# Substitutions in an antibody Fv against a Klebsiella synthase

The target is 2-amino-3,7-dideoxy-D-threo-hept-6-ulosonate synthase from Klebsiella pneumoniae.

Target sequence (residues written without a prefix): MELGADVIKTRFTGSPEDRLIVEAAGVPVLALGGPKTGIDGYFKFVQHCMQMGAKGVAVGRNITQDPQPAKVVAGLNAIIHENATAEDAYSLYMAK

Starting Fv (heavy chain H: and light chain L:, each numbered sequentially): VH: EVQLVESGGGVVQPGGSLRLSCAASGFTFSDHAMSWIRQAPGKGLEWVSGITASYGFTYYRDSVKGRFTISRDNSRKTLYLQMNSLRAEDTAVYYCARYERDELYYEYIDYWGQGTTVTVSS VL: DIVMTQTPLSLPVTPGEPASISCRSNQDLSYGYGGGYLEWYLQKPGQSPRLLIYKGSTRFSGVPDRFSGSGAGTDFTLRISRVEAEDVGVYYCMQSKDKPHTFGQGTKVDIK

A model of the two together, with the target as the first chain:
């Protein structure tokens, strides 16, 4: 697999079958999707995608429409780059 | 060359305290999650505690939660384990271990120190 | 906590022969590319553990190619294609999916 040549963005469902997306892709995958409400639910979805072998998530409205976009980014960085739990990310989001 | 050197082990009575240190060299310490792993005499390996690189989230096995505290000082390149309310079953060699990450951020322990011995006896 | 079970616990071997060690998890450890959240370590007598295999099947740098890992889901195998005298020691599997990370009981490999 050649990193940096191609990256695929595709929807994950949140189910164990999402692993098959990563296995079929042959290149790194950025996950789309997740619940539209509840930042704690979104962080659980992101953790799931990373456990399935995604390289990361493709973000947009989950950051730009949240009241605290910088805290969403901090939570995502913890999960994606440091293998933190969704609960850890939520604690960053809720801090002061 | 990656090196991890544990210190601070010793003999203590039940209920006592010790602080273990792990001096790291040969890599950018602040980029790596770290853990403590122990091995009781004649027994297998047991993961004790872990700490993430930047955000410093901590994790513990249930049997030590509330008694042990993992911490790190990135400027001193040192990992710590504060052990309080020690019990006979905490007797073990304690290893410092480093996590590495691959290009997809999969984490795995790649290097271990030589260990420091903790003996809890009355 | 995820429970890891190794078999056998004791494995007498003859140099030059193949050997296999099994590691079973009570939870799915699958990871994207057909691997798993599963590492194999060797602890030689009097030494600290050393990494052999990570992600179920990826050989760590400097590890001889006679060592291979396979498996998926809940069942993983470490295989030594031709055992050598320096391979004696205790082999551990560890799951790295959930904290606390957990080890199998160990498999002691000795020369017959």
């Amino acid at each position: 697999m050649e990193l940096g040549a191609d990256v695929i963005k595709t929807r994950f469902t949140g189910s164990p079958e999402d692993r098959l997306i990563v296995e079929a892709a042959g290149v790194p995958v950025l996950a789309l999707g997740g619940p539209k409400t509840g930042i704690d639910g979104y962080f659980k979805f992101v953790q799931h995608c990373m456990q399935m072998g995604a390289k990361g998530v493709a973000v947009g409205r989950n950051i730009t429409q949240d009241p605290q976009p910088a805290k969403v980014v901090a939570g995502l960085n913890a999960i994606i780059h440091e293998n933190a739990t969704a609960e850890d990310a939520y604690s960053l989001y809720m801090a002061k | 060359e990656v090196q991890l050197v544990e210190s601070g082990g010793g003999v203590v009575q039940p209920g006592g305290s010790l602080r273990l240190s792990c001096a790291a060299s040969g890599f950018t310490f602040s980029d790596h999650a770290m853990s403590w792993i122990r091995q009781a005499p004649g027994k297998g390996l047991e993961w004790v505690s872990g700490i993430t690189a930047s955000y410093g989230f901590t994790y513990y096995r249930d049997s030590v939660k509330g008694r042990f505290t993992i911490s790190r000082d990135n400027s001193r390149k040192t990992l710590y384990l504060q052990m309080n309310s020690l019990r006979a079953e905490d007797t073990a060699v304690y290893y410092c271990a480093r996590y590495e990450r691959d290009e997809l951020y999969y984490e795995y322990i790649d290097y271990w120190g030589q260990g420091t011995t903790v003996t809890v006896s009355s | 906590d995820i429970v890891m079970t190794q078999t056998p616990l004791s494995l007498p071997v003859t140099p030059g022969e193949p050997a296999s060690i099994s590691c079973r998890s009570n939870q799915d450890l699958s990871y994207g590319y057909g691997g798993g959240y599963l590492e194999w370590y060797l602890q030689k007598p009097g030494q600290s553990p050393r990494l052999l295999i990570y992600k179920g099947s990826t050989r760590f740098s400097g590890v001889p190619d006679r060592f291979s890992g396979s498996g998926a889901g809940t069942d993983f195998t470490l295989r030594i294609s031709r055992v050598e005298a320096e391979d004696v020691g205790v082999y551990y599997c560890m799951q790295s999916k959930d904290k606390p990370h957990t080890f199998g009981q160990g498999t002691k490999v000795d020369i017959k």

All structures and binding changes here are computed, reflecting how a model judges each variant's interface rather than any measurement.

## Round 1: L:Y37→N

In CDR-L1, L:Y37 rests against target residue Q51 and hydrogen-bonds to its backbone. With asparagine, predicted binding is unchanged. The shorter side chain only grazes Q51, suggesting that the tyrosine's contacts contribute little. The starting design remains the parent.

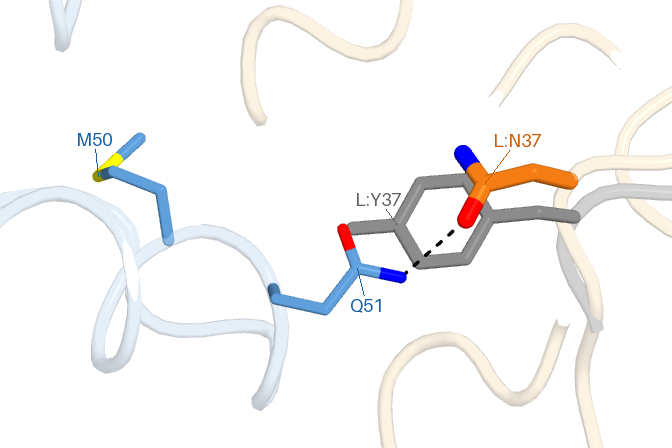
L:Y37→N near M50 and Q51, with the old side chain gray, the new one orange and target residues blue. These views use one predicted model apiece and draw its polar contacts as dashes; only those that persist from model to model count as bonds in the text.

## Round 2: H:Y105→N

H:Y105, in CDR-H3, lies against I80 and H81 and hydrogen-bonds to H81. The substitution is predicted to stabilize the complex and becomes the parent. Asparagine keeps the H81 bond and the I80 contact while adding a bond to the I80 backbone, which its compact amide may be well placed to reach. CDR-L1 contacts also rearrange, so the benefit may not be wholly local.

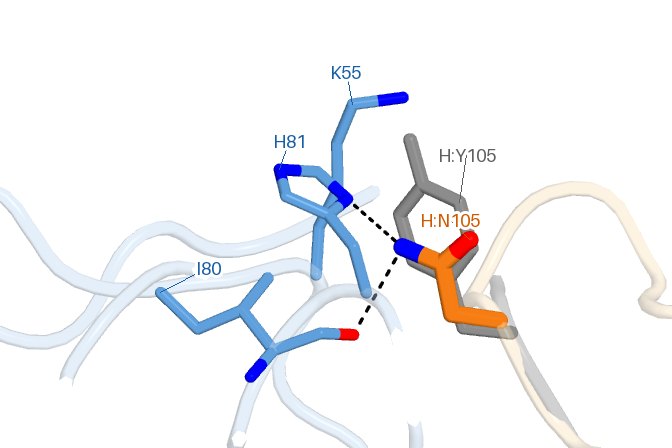
H:Y105→N beside K55, I80 and H81.

## Round 3: H:N105→S

Serine replaces the amide that bonds to H81 and the I80 backbone. This variant scores below the parent and is dropped. Both bonds disappear and only a glancing contact with I80 remains. Serine is polar too, but probably too short to reach these partners.

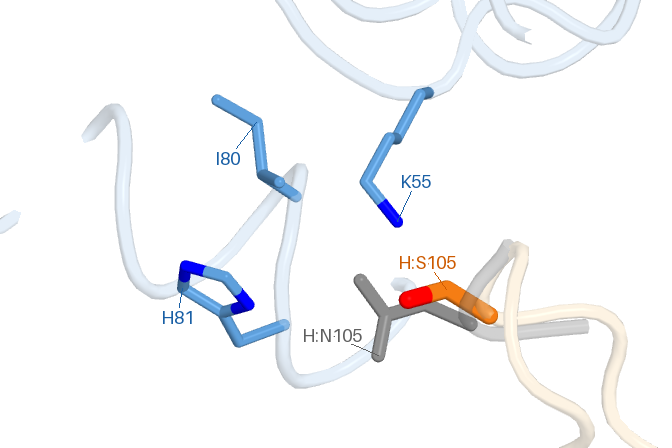
H:N105→S with K55, I80 and H81.

## Round 4: H:N105→V

The same asparagine, bonded to I80 and H81, now becomes valine. Predicted binding holds level, and the parent stays. In a shifted pose, valine touches M50 and N83 and bonds to N83 through its backbone, while H:E103 forms a salt bridge with K55. These contacts may offset the lost ones.

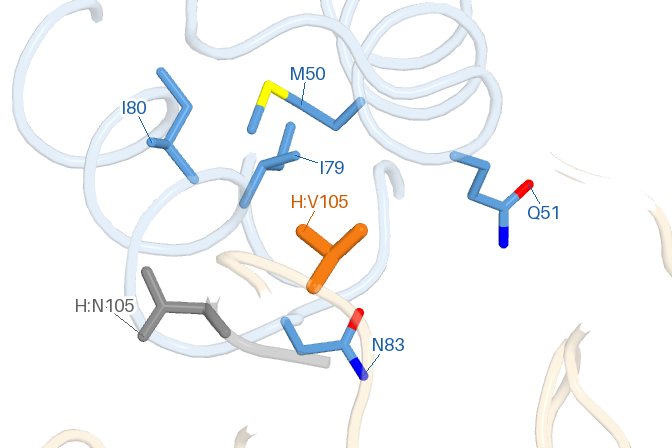
H:N105→V near M50, Q51, I79, I80 and N83, with the old binder laid onto the new pose.

## Round 5: H:F57→I

The ring of H:F57, in CDR-H2, covers A84, D88 and L92. Isoleucine brings a large predicted loss and is discarded. Of those partners it retains only D88. Both side chains are hydrophobic, so the likely difference is shape: a branched chain cannot spread over this surface as a flat ring does.

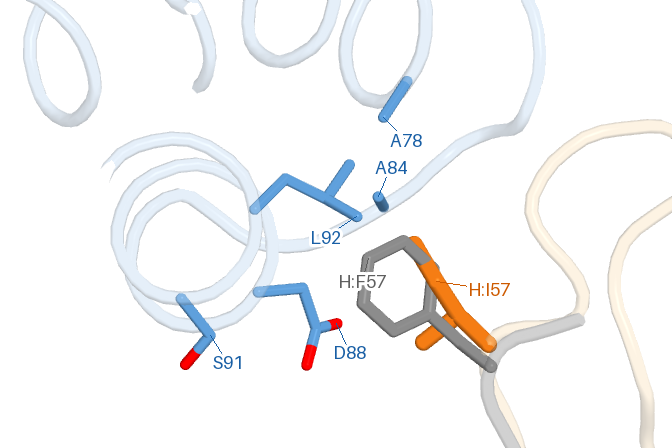
H:F57→I among A78, A84, D88, S91 and L92.

## Round 6: H:T52→S

H:T52, also in CDR-H2, hydrogen-bonds to E82. Predicted binding is reduced with serine, so threonine stays. Although the hydroxyl survives, it loses the bond and hardly meets E82. Threonine's methyl group may help hold the side chain in a useful orientation.

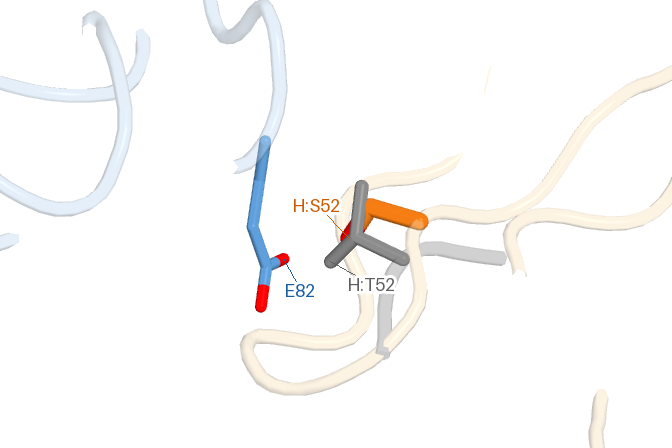
H:T52→S next to E82.

## Round 7: H:E107→F

In the parent, H:E107 of CDR-H3 leans against N83. Phenylalanine yields a predicted gain and is carried forward. Its ring contacts both E82 and N83, and CDR-L1 readjusts, although H:T52 loses its E82 bond. The broader packing probably helps, as may removing a negative charge near the acidic E82.

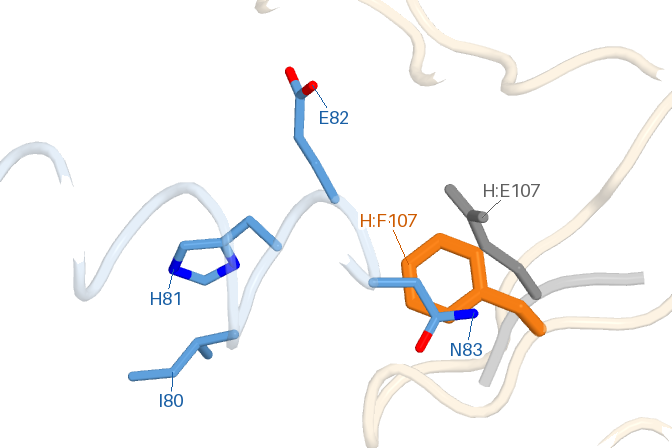
H:E107→F beside I80, H81, E82 and N83.

## Round 8: L:H101→Y

L:H101, in CDR-L3, has no persistent contact with the target. The tyrosine variant scores alongside the parent and is not adopted. It hydrogen-bonds to N83, and H:T52 regains its E82 bond, but light-chain bonds to G53 and Q51 vanish. The exchange appears to cancel out.

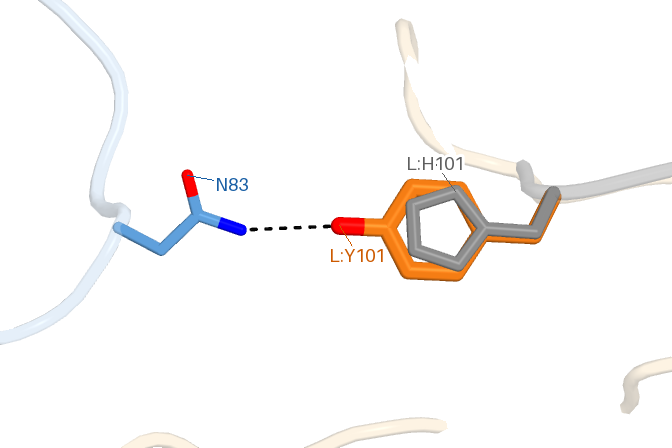
L:H101→Y near N83.

## Round 9: H:L104→S

H:L104, in CDR-H3, nestles against P28 and K55. Serine is predicted to destabilize the complex, so leucine is kept. The small polar residue leaves both partners and merely brushes M50 and A54. A proline ring and a lysine's hydrocarbon stem offer nonpolar surface that leucine is presumably better able to cover.

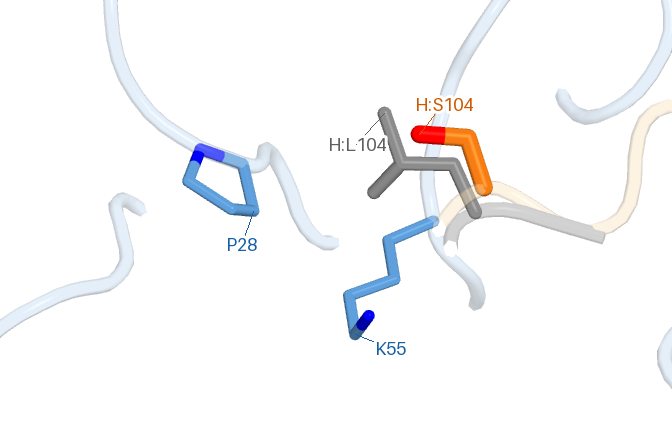
H:L104→S with P28 and K55.

## Round 10: L:Y33→F

L:Y33, in CDR-L1, contacts V22 and G53 and bonds to the G53 backbone. Removing its hydroxyl makes no clear difference to predicted binding, and the parent stands. The ring now lies against E23, while H:N105 picks up a bond to H81. The G53 bond seems dispensable when other contacts are available.

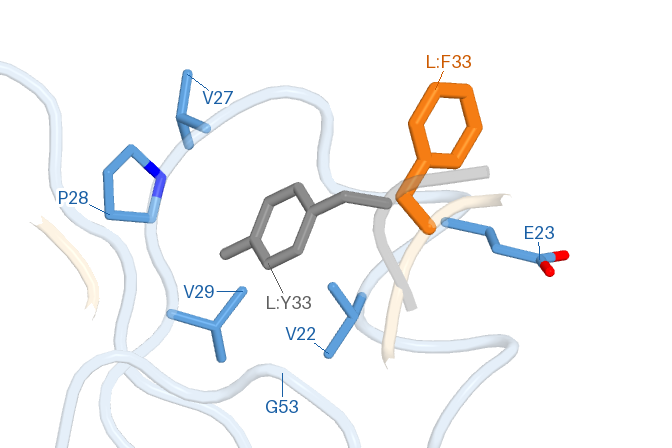
L:Y33→F among V22, E23, V27, P28, V29 and G53.

## Round 11: H:N105→Y

H:N105, currently bonded to the I80 backbone, reverts to the starting tyrosine. Predicted binding is unchanged, and asparagine stays. The ring spreads across M50, K55, I80 and H81, perhaps making up for the missing bond. Asparagine's advantage in round 2 thus appears to depend on its surroundings, which now include H:F107.

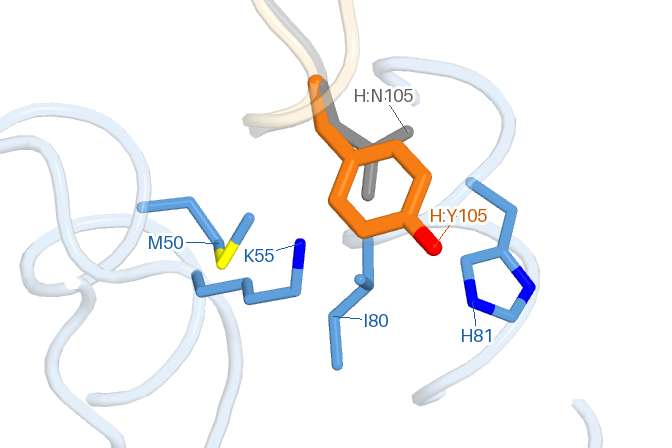
H:N105→Y with M50, K55, I80 and H81.

## Round 12: H:F57→V

Valine replaces the ring lying over A84, D88 and L92. The variant scores below the parent and is set aside. It touches D88 and L92 but not A84. As with isoleucine, a branched side chain seems a poor stand-in for the ring, though the different parents prevent a direct comparison of the two.

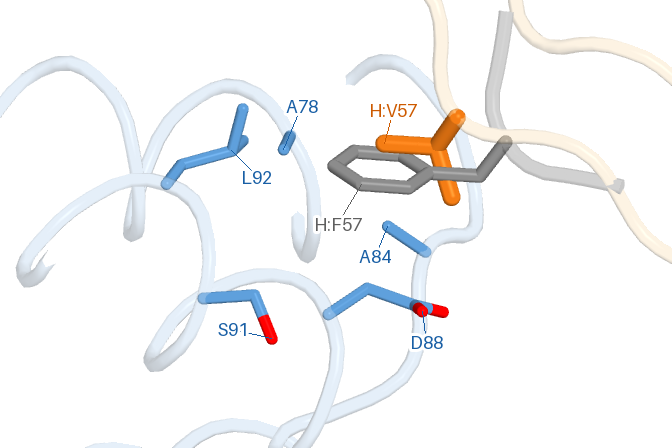
H:F57→V among A78, A84, D88, S91 and L92.

## Round 13: H:F107→N

H:F107 sits against E82 and N83. Asparagine gives a predicted loss, leaving the parent in place. Like the original glutamate, it touches only N83. Since asparagine is neutral, charge removal alone is unlikely to explain round 7, and the ring's packing probably matters.

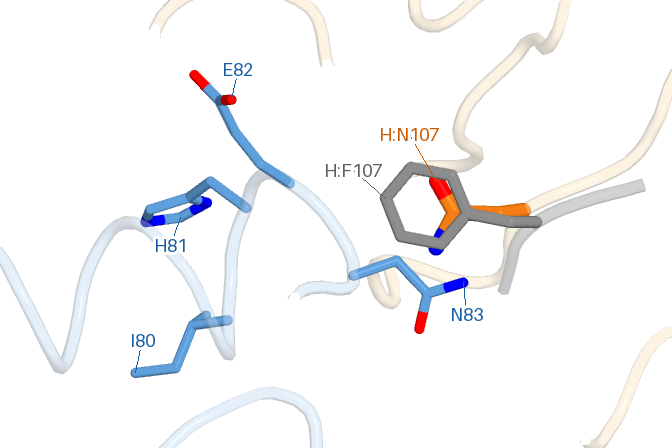
H:F107→N beside I80, H81, E82 and N83.

## Round 14: L:S30→Y

L:S30, in CDR-L1, touches R19. With tyrosine, predicted binding stays about the same, and serine is retained. The new residue contacts R19, E23 and M52 and bonds to E23 and the R19 backbone, while L:D28 gains a salt bridge with R19. Only a bond from L:K97 to Q51 is lost, so the contacts do not explain the flat result.

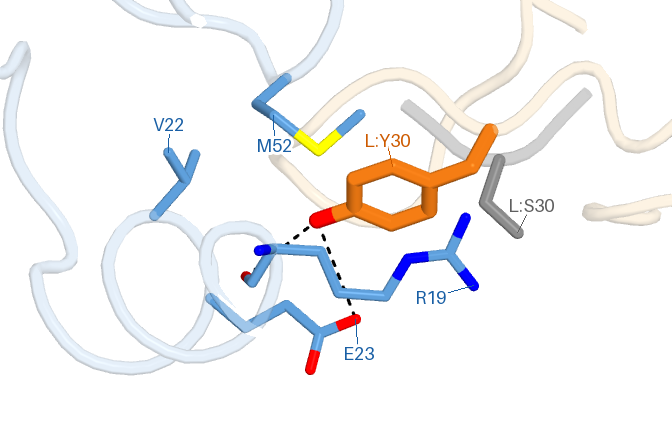
L:S30→Y near R19, V22, E23 and M52.

## Round 15: H:A33→I

H:A33, in CDR-H1, makes no lasting target contact. Predicted binding is improved by isoleucine, and this variant becomes the parent. The longer side chain reaches E82, plausibly filling a gap beside it. Nearby, H:T52 settles against E82, H:R101 bonds to H81, and H:N105 switches its bond from the I80 backbone to that of K55.

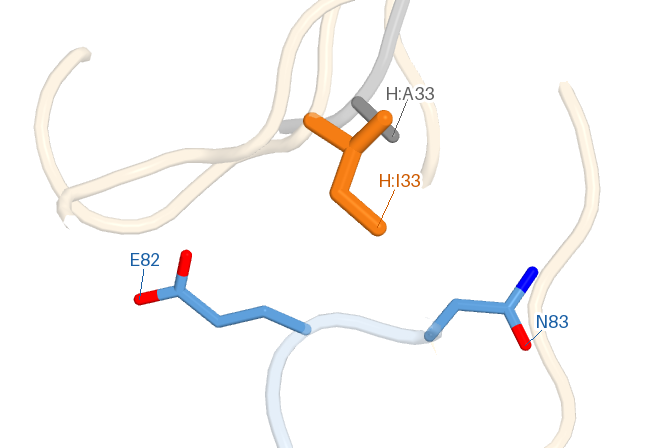
H:A33→I beside E82 and N83.

## Round 16: H:F107→Y

H:F107 now contacts H81, E82 and N83, and tyrosine adds just a hydroxyl. The substitution is predicted to destabilize the complex sharply and is rejected. Tyrosine bonds to the H81 backbone and still touches E82 and N83, but H:R101 loses its bond and packing with H81, and H:N105 trades K55 for I80. The hydroxyl may displace H:R101, although that leaves the size of the loss only partly explained.

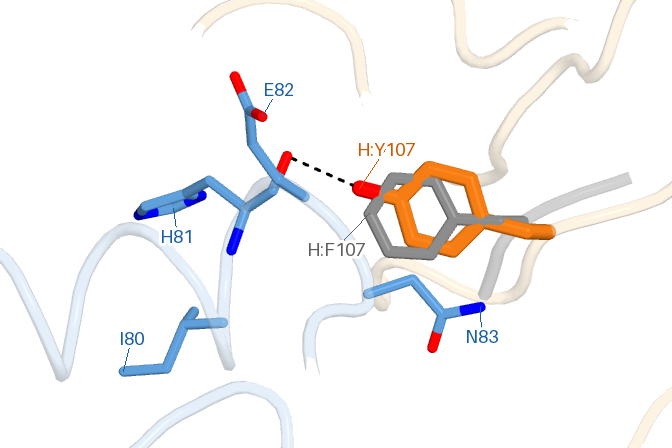
H:F107→Y beside I80, H81, E82 and N83.

## Round 17: H:N105→Y

Tyrosine again replaces H:N105, which in this parent touches I80 and bonds to the K55 backbone. This time predicted binding is reduced, so asparagine remains. The ring contacts M50, I80 and H81, but the K55 bond is gone and H:R101 loses its hold on H81. The bulk tolerated in round 11 may conflict with the arrangement that follows H:A33→I.

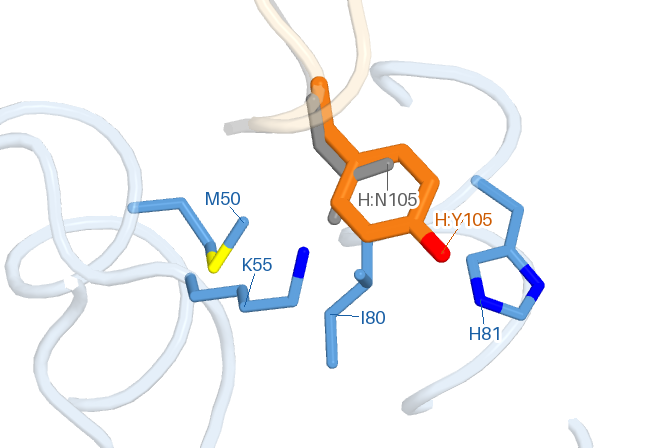
H:N105→Y with M50, K55, I80 and H81.

## The resulting design

The best design is the round 15 variant, carrying H:A33→I/H:Y105→N/H:E107→F. It scores far above the starting Fv, and its interface is predicted with confidence.

Final Fv: VH: EVQLVESGGGVVQPGGSLRLSCAASGFTFSDHIMSWIRQAPGKGLEWVSGITASYGFTYYRDSVKGRFTISRDNSRKTLYLQMNSLRAEDTAVYYCARYERDELNYFYIDYWGQGTTVTVSS VL: DIVMTQTPLSLPVTPGEPASISCRSNQDLSYGYGGGYLEWYLQKPGQSPRLLIYKGSTRFSGVPDRFSGSGAGTDFTLRISRVEAEDVGVYYCMQSKDKPHTFGQGTKVDIK

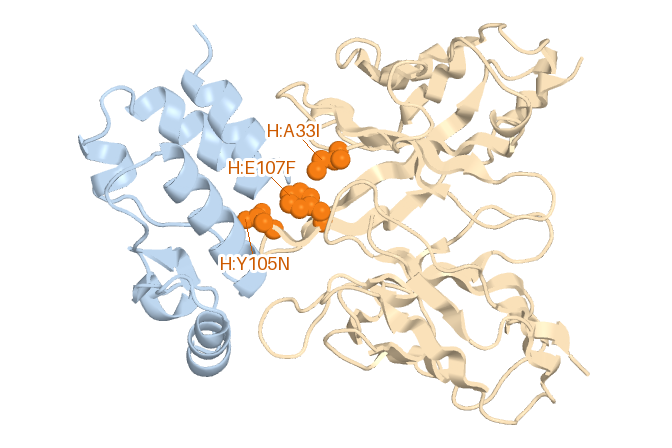
The final complex, with the target pale blue, the binder pale orange and side chains that differ from the start as orange spheres.

## What this target wants from a binder

The predictions favor a heavy chain fitted closely around the target's I80 to N83 stretch. E82 is central: H:A53, H:S54 and H:Y55 hydrogen-bond to it, while H:I33, H:T52 and H:F107 pack against it. The preferred side chains are isoleucine over alanine at H:33, threonine over serine at H:52, and a ring without a hydroxyl at H:107. H:R101 holds H81, a contact lost in both lower-scoring variants of this design.

On either side, the models favor an aromatic ring at H:57 over D88 and L92, and hydrophobic bulk at H:104 against P28 and K55. At H:105, asparagine is the most dependable option tried, probably because it can reach the target's backbone, while valine and tyrosine match it only in particular parents. The light chain, lying mainly along L20, E23, Q51 and G53 and also reaching N83, looks more tolerant, since none of its substitutions clearly shifts predicted binding.

The predictions argue against branched aliphatic residues at H:57, serine at H:52, H:104 or H:105, and glutamate, asparagine or tyrosine at H:107. They also caution against choosing a substitution for an extra hydrogen bond alone, without checking what happens to its neighbors.